Mutating a minibinder against a Marinobacter FCCH domain-containing protein

The target is the ubiquitin-activating enzyme E1 FCCH domain-containing protein from Marinobacter sp.

Target sequence: MAVPNTVTYTADDGGVTINEGGSYGPPEEIASSRLRNDPLVSAVAQEFRERLAASGTSISAATAANPPVITSGGHGLQNGSKIHIIGVLGMVELNNRYYTINNRTATTFELQEPAALGESSSDVDGTGFTAWTSGGTVTVAGISGTATVSLG

Starting binder: MEVIIHKPAKTKQEAYLQLIQIMKEIENSEGKNAIISVEKSKKGRYFIEVFIESKNKLHIVEVMKNVAEFVKEVLKKYHQ

The two are predicted to dock like this:
């Protein structure tokens, strides 16, 4: 299904303009599929879940500090991203929690308690955490905002 | 028809998370009927469109090329 020709809007959150809708003309449909039952919907959803899991980045170091500094090469995250950490050995206090990140470099970031997307919050106090020994995976847990257009 | 236009994904991780959330909406919809398509605008931008029939709702997600190509592969795999 293609975007209607008569819909024009600008999503100006963060300076992004996605207004090709009214000027799309007939977009090129590269692929399409109808999903019409639970097994097909589940299979497609699983493909996406597996790809997200594969895009997670490994933790190679973590400091027991305030804030903790996580080393995860190629993480691709931006300050304010919301993440989920699982599978850490040693510093198990990191596991199964959500964080907002701050002070990123290409390979590192600091942990904050969860906040609204794009906002900072208080640093995690990791000074009492058990030393990191191995393991851990970082995945994105929050999404960018949306713009809603109703065609009524 | 309600049209939900998602802010363009900045990373492939964000794109997959957005798609997963839309798939969950389909899973929770009556009949679980949806049409998913990969579209390329005349300016070369890639979009994933998901129409959820029972809700008369269209999701539009702009994604990077590598995600669009993966979705294309998935849709071909499950094409009737």

All structures and binding effects here are computed, and none has been measured.

The first design mutates the binder with Glu14→Tyr and Lys32→Trp, and is much less likely to bind, by the model. In the parent sequence, helix residue Glu14 rests against target Ile143 and loop residue Lys32 against target Asp38. The variant has no reliable pose, so its contacts are unknown. Losing a positive charge beside Asp38 may contribute, but either mutation could be responsible.

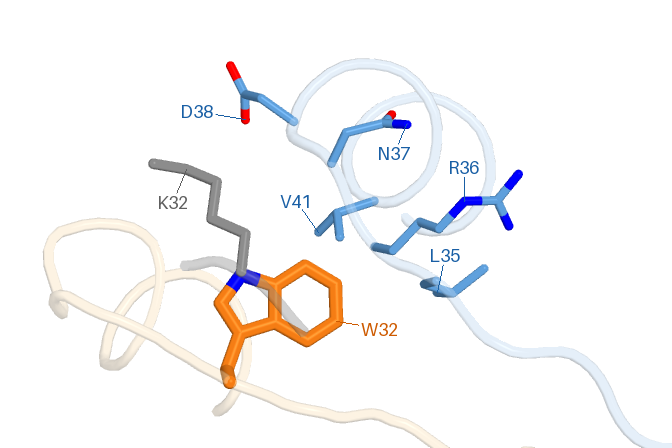
Lys32→Trp overlaid on the parent pose near target Arg36 and Asp38, with the old side chain gray, the new one orange and target residues blue. Throughout, dashed lines are the polar contacts of just the one model drawn; only those that persist from model to model count as bonds in the text.

Val3→Ala with Ile20→Thr ranks better and becomes the parent sequence. In the binder's first strand, Ala3 keeps valine's backbone hydrogen bonding with target Val149 and its contact with Leu151. In the first helix, Ile20 lay against target Phe48, Arg49 and Leu52, which Thr20 only grazes. Binder Met1 and Ile5 gain packing against target Leu151 and Val149, respectively, so less bulk may let the strand settle closer.

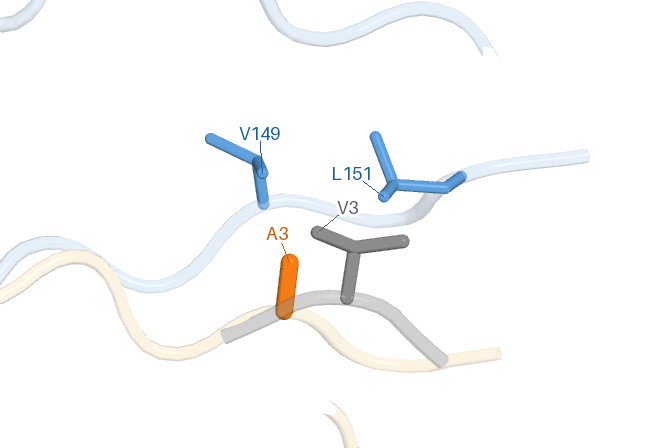
Val3→Ala beside target Val149 and Leu151.

Lys7→Arg plus Glu27→Lys is predicted to boost binding, and both are carried forward. At loop position 7, arginine gives up lysine's contact with target Tyr9 and salt bridge with Asp12, keeps the backbone pairing with Gly145, and hydrogen-bonds to the backbone of Ser144. Helix position 27 trades contact with target Val41 and a salt bridge with Arg49 for a salt bridge with Asp38 and a hydrogen bond to Ser42, while binder Lys32 loses its own bridge to Asp38. These exchanges don't reveal which mutation helps.

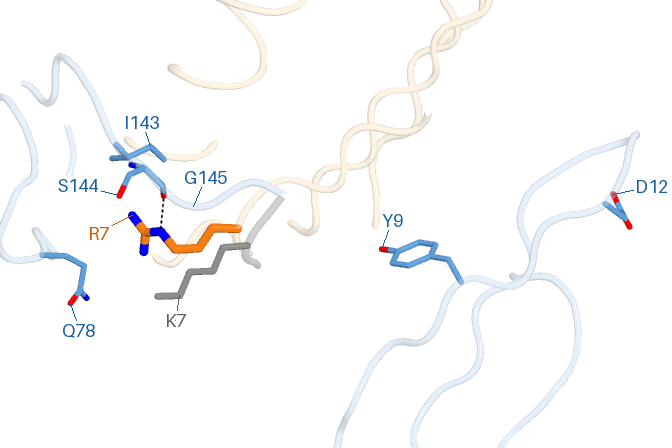
Lys7→Arg among target Tyr9, Asp12, Ser144 and Gly145.

With Ala3→Val, Ile5→Phe and Glu39→His, the modelled interaction gets far weaker, and the binder cannot be placed reliably. The parent's Ala3 and Ile5 pair with the target's last strand, Ile5 fitting against Tyr9 and Val149, while Glu39 lies along target Pro27 and Glu29. Valine at position 3 was compatible with the starting pose, so I would suspect crowding by phenylalanine first, though that is not isolated.

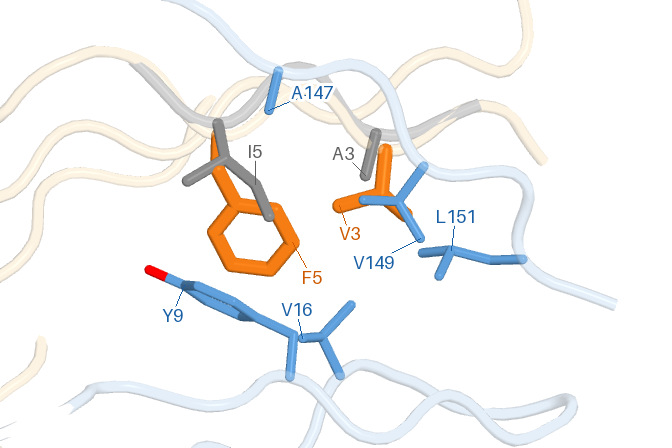
Ile5→Phe and Ala3→Val overlaid on the parent pose near target Tyr9, Val149 and Leu151.

Ala3→Leu and Glu62→Phe together rank far worse, with no dependable complex. Leucine may be too large for alanine's place beside target Leu151. Glu62, in the binder's fourth strand, has no steady target contact, so any harm there would probably be indirect, perhaps through the fold.

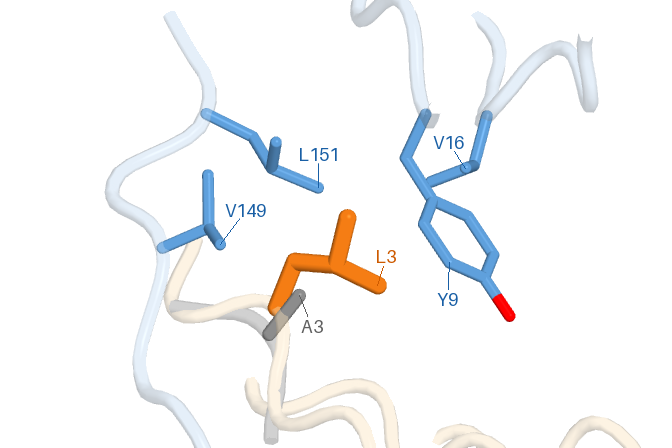
Ala3→Leu overlaid on the parent pose near target Val149 and Leu151.

The pair Glu2→Leu and Ile4→Gln is predicted to be harmless but no help, so the parent sequence stays. Leu2 keeps glutamate's contact with target Thr148 and adds Ser150, while Gln4 keeps isoleucine's contact with Thr146 but loses Thr148. This face of the first strand meets small polar side chains and may be tolerant, or the effects may cancel.

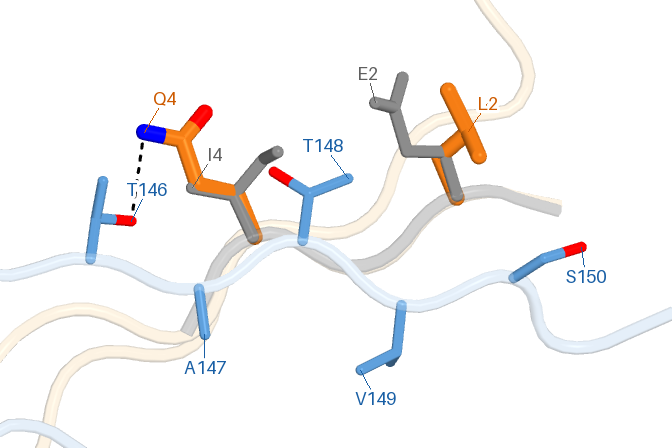
Ile4→Gln and Glu2→Leu along target Thr146, Thr148 and Ser150.

Glu53→His with Lys72→Arg is predicted to be very harmful. Loop residue Glu53 forms a salt bridge with target Arg34, which histidine reduces to a hydrogen bond. In the second helix, Arg72 meets target Ile30 and Ala31 just as lysine did. Binder Lys27 also loses its bridge to target Asp38, and Gln13 its hydrogen bond to the Ser55 backbone. The lost charge pairing is a plausible cause.

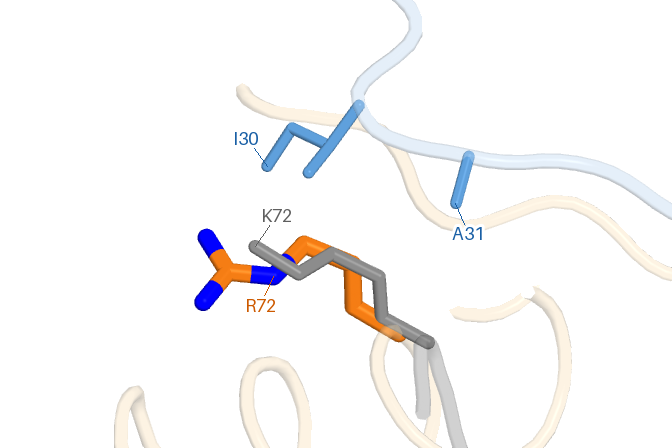
Lys72→Arg beside target Ile30 and Ala31.

Combining Lys43→Arg and Glu62→Pro is predicted to diminish binding sharply, and leaves the pose uncertain. Loop residue Lys43 touches target Glu20 and hydrogen-bonds to it through the backbone, which arginine could also do. Position 62 has no steady target contact, but proline lacks a backbone NH and may disrupt the binder's sheet.

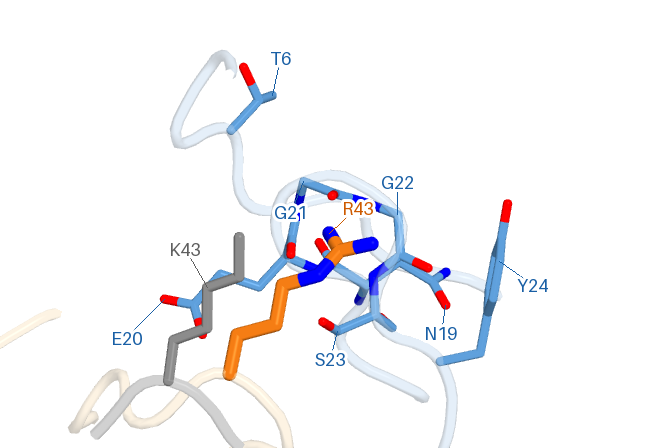
Lys43→Arg overlaid on the parent pose near target Glu20 and Tyr24.

A design with Ala34→Ser and Leu75→Gln is far less likely to bind, by the model, which finds no convincing placement. Ala34, in the binder's second strand, pairs its backbone with target Leu35, and helix residue Leu75 covers target Ala31, Ser32 and Ser33. Both mutations add polarity where burying it could be costly.

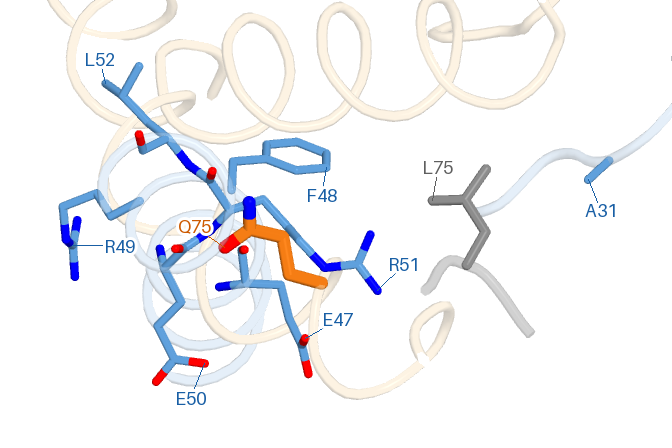
Leu75→Gln overlaid on the parent pose, with target Ala31, Glu47 and Phe48.

Thr11→Ile, Ile36→Ser and Lys40→Arg rank much worse, again without a trustworthy pose. The parent's loop residue Thr11 touches target Gly76. In the second strand, Ile36 pairs with target Ser33 and rests on Leu35, while Lys40 pairs with Glu28 and rests on Ile30. Serine would remove hydrophobic cover from Leu35 and favors strands less than isoleucine, which may explain part of the drop.

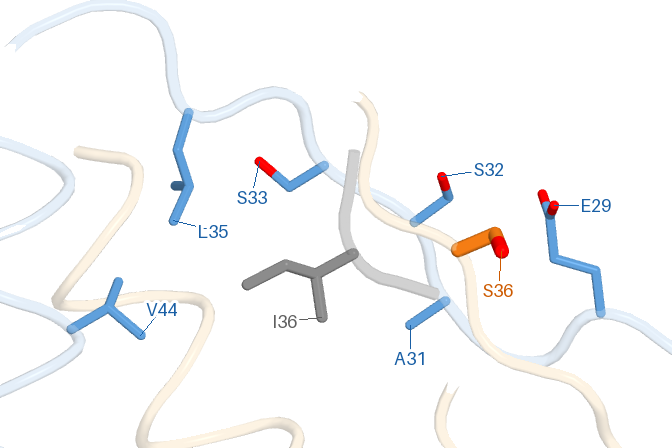
Ile36→Ser overlaid on the parent pose near target Ser33 and Leu35.

For Ala3→Gly, Arg45→Glu and Lys72→Glu, the modelled interaction is much weaker and the binding mode unresolved. Arg45, in the binder's third strand, hydrogen-bonds to target Asn5 and forms a salt bridge with Glu20, which a glutamate would be expected to repel. Glycine may also loosen the pairing with target Val149, and Glu72 reverses the charge beside target Ile30 and Ala31.

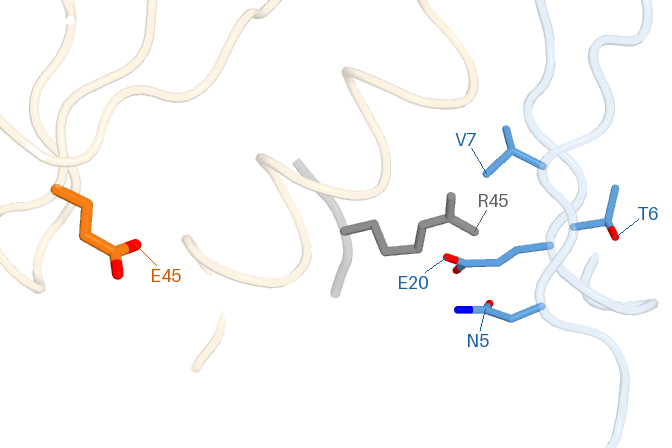
Arg45→Glu overlaid on the parent pose near target Asn5 and Glu20.

Glu39→Leu, Lys42→Gln and Phe70→Leu are predicted to be helpful, and all enter the parent sequence. Glu39 hydrogen-bonded to the backbone of target Glu29 but sat close to its negative charge. Leucine gives up that bond and keeps the contacts with Pro27 and Glu29, presumably without the repulsion. Loop position 42 only skims target Gly25 and Pro26 either way, and helix residue Leu70 keeps target Arg51 but loses Phe48. Binder Arg7 and Glu14 also gain hydrogen bonds to target Gln78. Charge relief is an appealing explanation, but no variant isolates it.

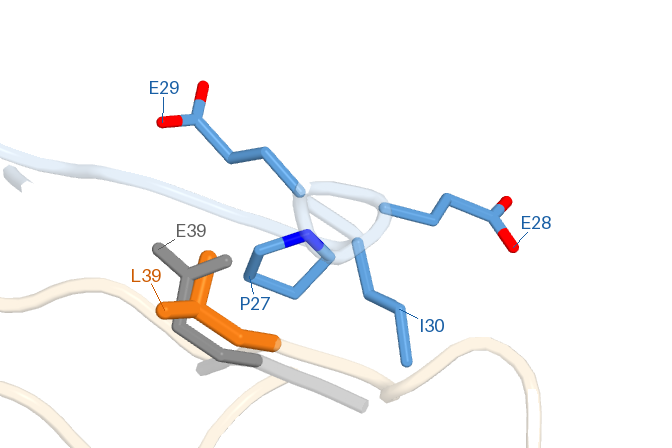
Glu39→Leu beside target Pro27 and Glu29.

Lys40→Arg with Ile52→Met ranks worse. Arg40 preserves lysine's backbone pairing with target Glu28 and contact with Ile30, and third-strand position 52 has no steady target contact before or after. The contacts don't explain this result.

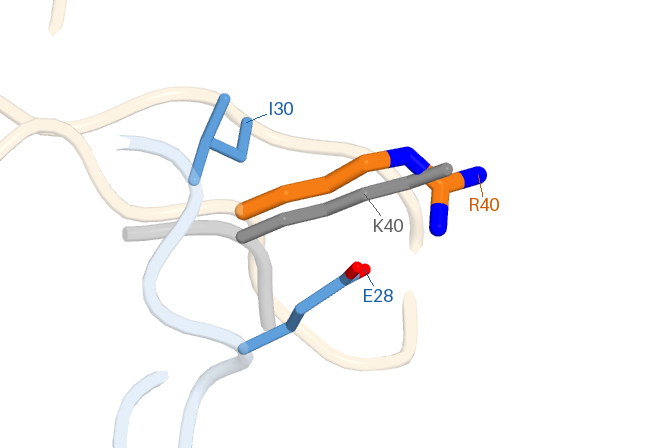
Lys40→Arg beside target Glu28 and Ile30.

The combination Ala34→Phe, Gln42→Ile and Glu53→Tyr is predicted to diminish binding greatly, with no well-defined complex. Phenylalanine may crowd the spot where Ala34 pairs with target Leu35, and tyrosine cannot keep Glu53's salt bridge with target Arg34, echoing the histidine variant. Gln42 has only glancing contact to lose.

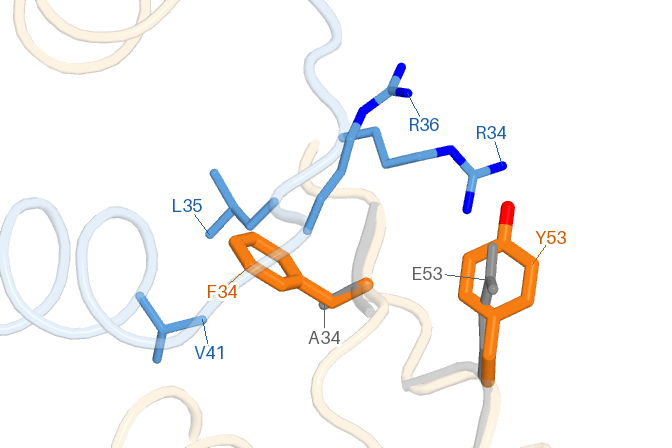
Ala34→Phe and Glu53→Tyr overlaid on the parent pose near target Arg34 and Leu35.

Met23→Phe and Lys27→Asp, both in the first helix, make binding much less likely, by the model. Met23 nestles against target Val41, Val44, Ala45 and Phe48, whereas phenylalanine loses Val41 and reaches Leu35. In the current parent, Lys27 touches target Val41 and lies near the like-charged Arg49. Asp27 keeps Val41 and hydrogen-bonds to Ser42, which looks favorable. Binder Ser37 and Leu75 lose interactions with target Ser32, so the rigid ring may shift the fit, although the contacts don't clearly account for so large a drop.

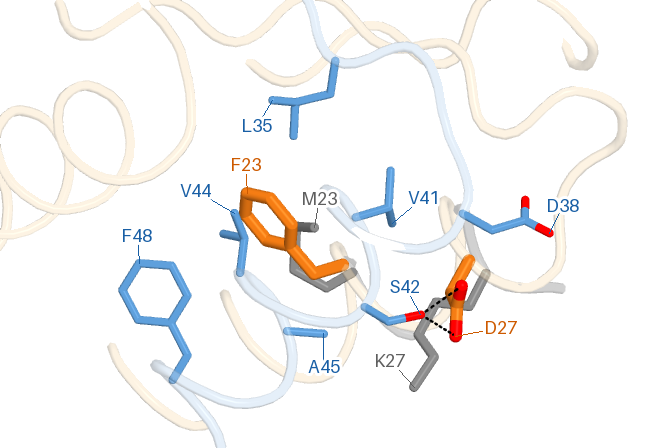
Met23→Phe and Lys27→Asp among target Leu35, Val41, Ser42 and Phe48.

Ile4→Leu with Gln18→Asn is predicted to be harmful. Leu4 keeps target Thr146 but loses Thr148, and the shorter Asn18 in the first helix hardly reaches target Ile143, which glutamine rested against. Binder Met1 and Leu58 also lose contact with target Met1. Gln4 lost Thr148 in a design with no net penalty, so that loss alone is a doubtful explanation.

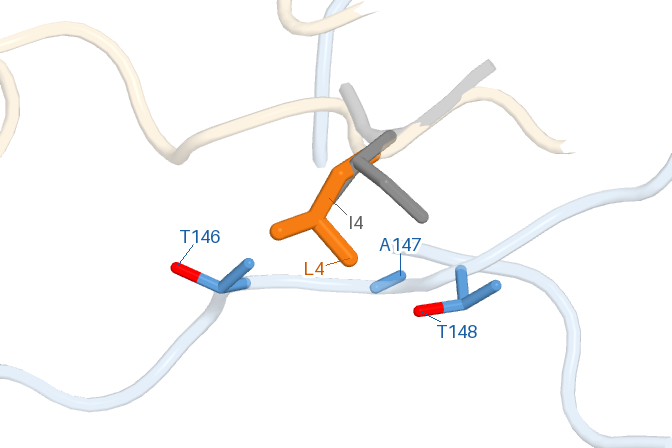
Ile4→Leu beside target Thr146 and Thr148.

The best design overall carries Val3→Ala, Lys7→Arg, Ile20→Thr, Glu27→Lys, Glu39→Leu, Lys42→Gln and Phe70→Leu. It ranks far better than the start and has a confidently predicted interface.

Final binder: MEAIIHRPAKTKQEAYLQLTQIMKEIKNSEGKNAIISVLKSQKGRYFIEVFIESKNKLHIVEVMKNVAELVKEVLKKYHQ

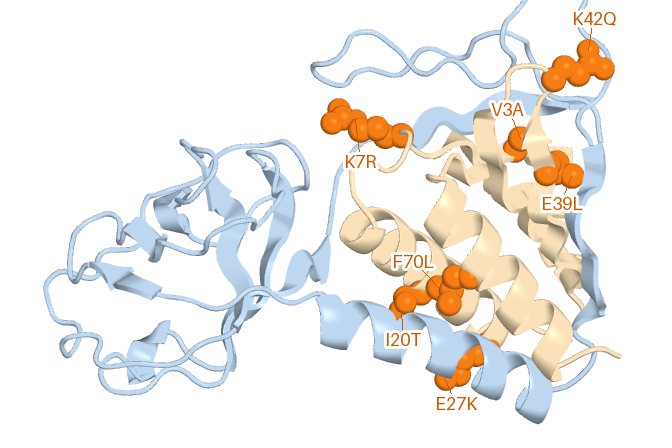
The final complex, with the target pale blue, the binder pale orange and side chains that differ from the start as orange spheres.

The predictions favor a binder that pairs backbones with two target strands: binder residues 1 to 7 along target Gly145 to Leu151, and 34 to 40 along target Glu28 to Leu35. The preferred side chains are alanine at 3 and 34, isoleucine at 5 and 36, and an uncharged leucine at 39. Binder Leu17 covers target Leu52 and Val140 to Ile143, Leu19, Met23 and Val71 meet target Phe48, and Leu75 covers target Ala31 to Ser33, so these positions are best kept hydrophobic.

Around them, the models favor complementary charges: binder Arg7 by target Asp12 and Asp13, Glu53 by target Arg34, and Lys77 by target Glu47. They disfavor designs that put aromatic rings at binder positions 5, 23 or 34, polar residues at 36 or 75, an acid at 45 or proline at 62. Every mutation was tested alongside others, so these preferences remain inferences.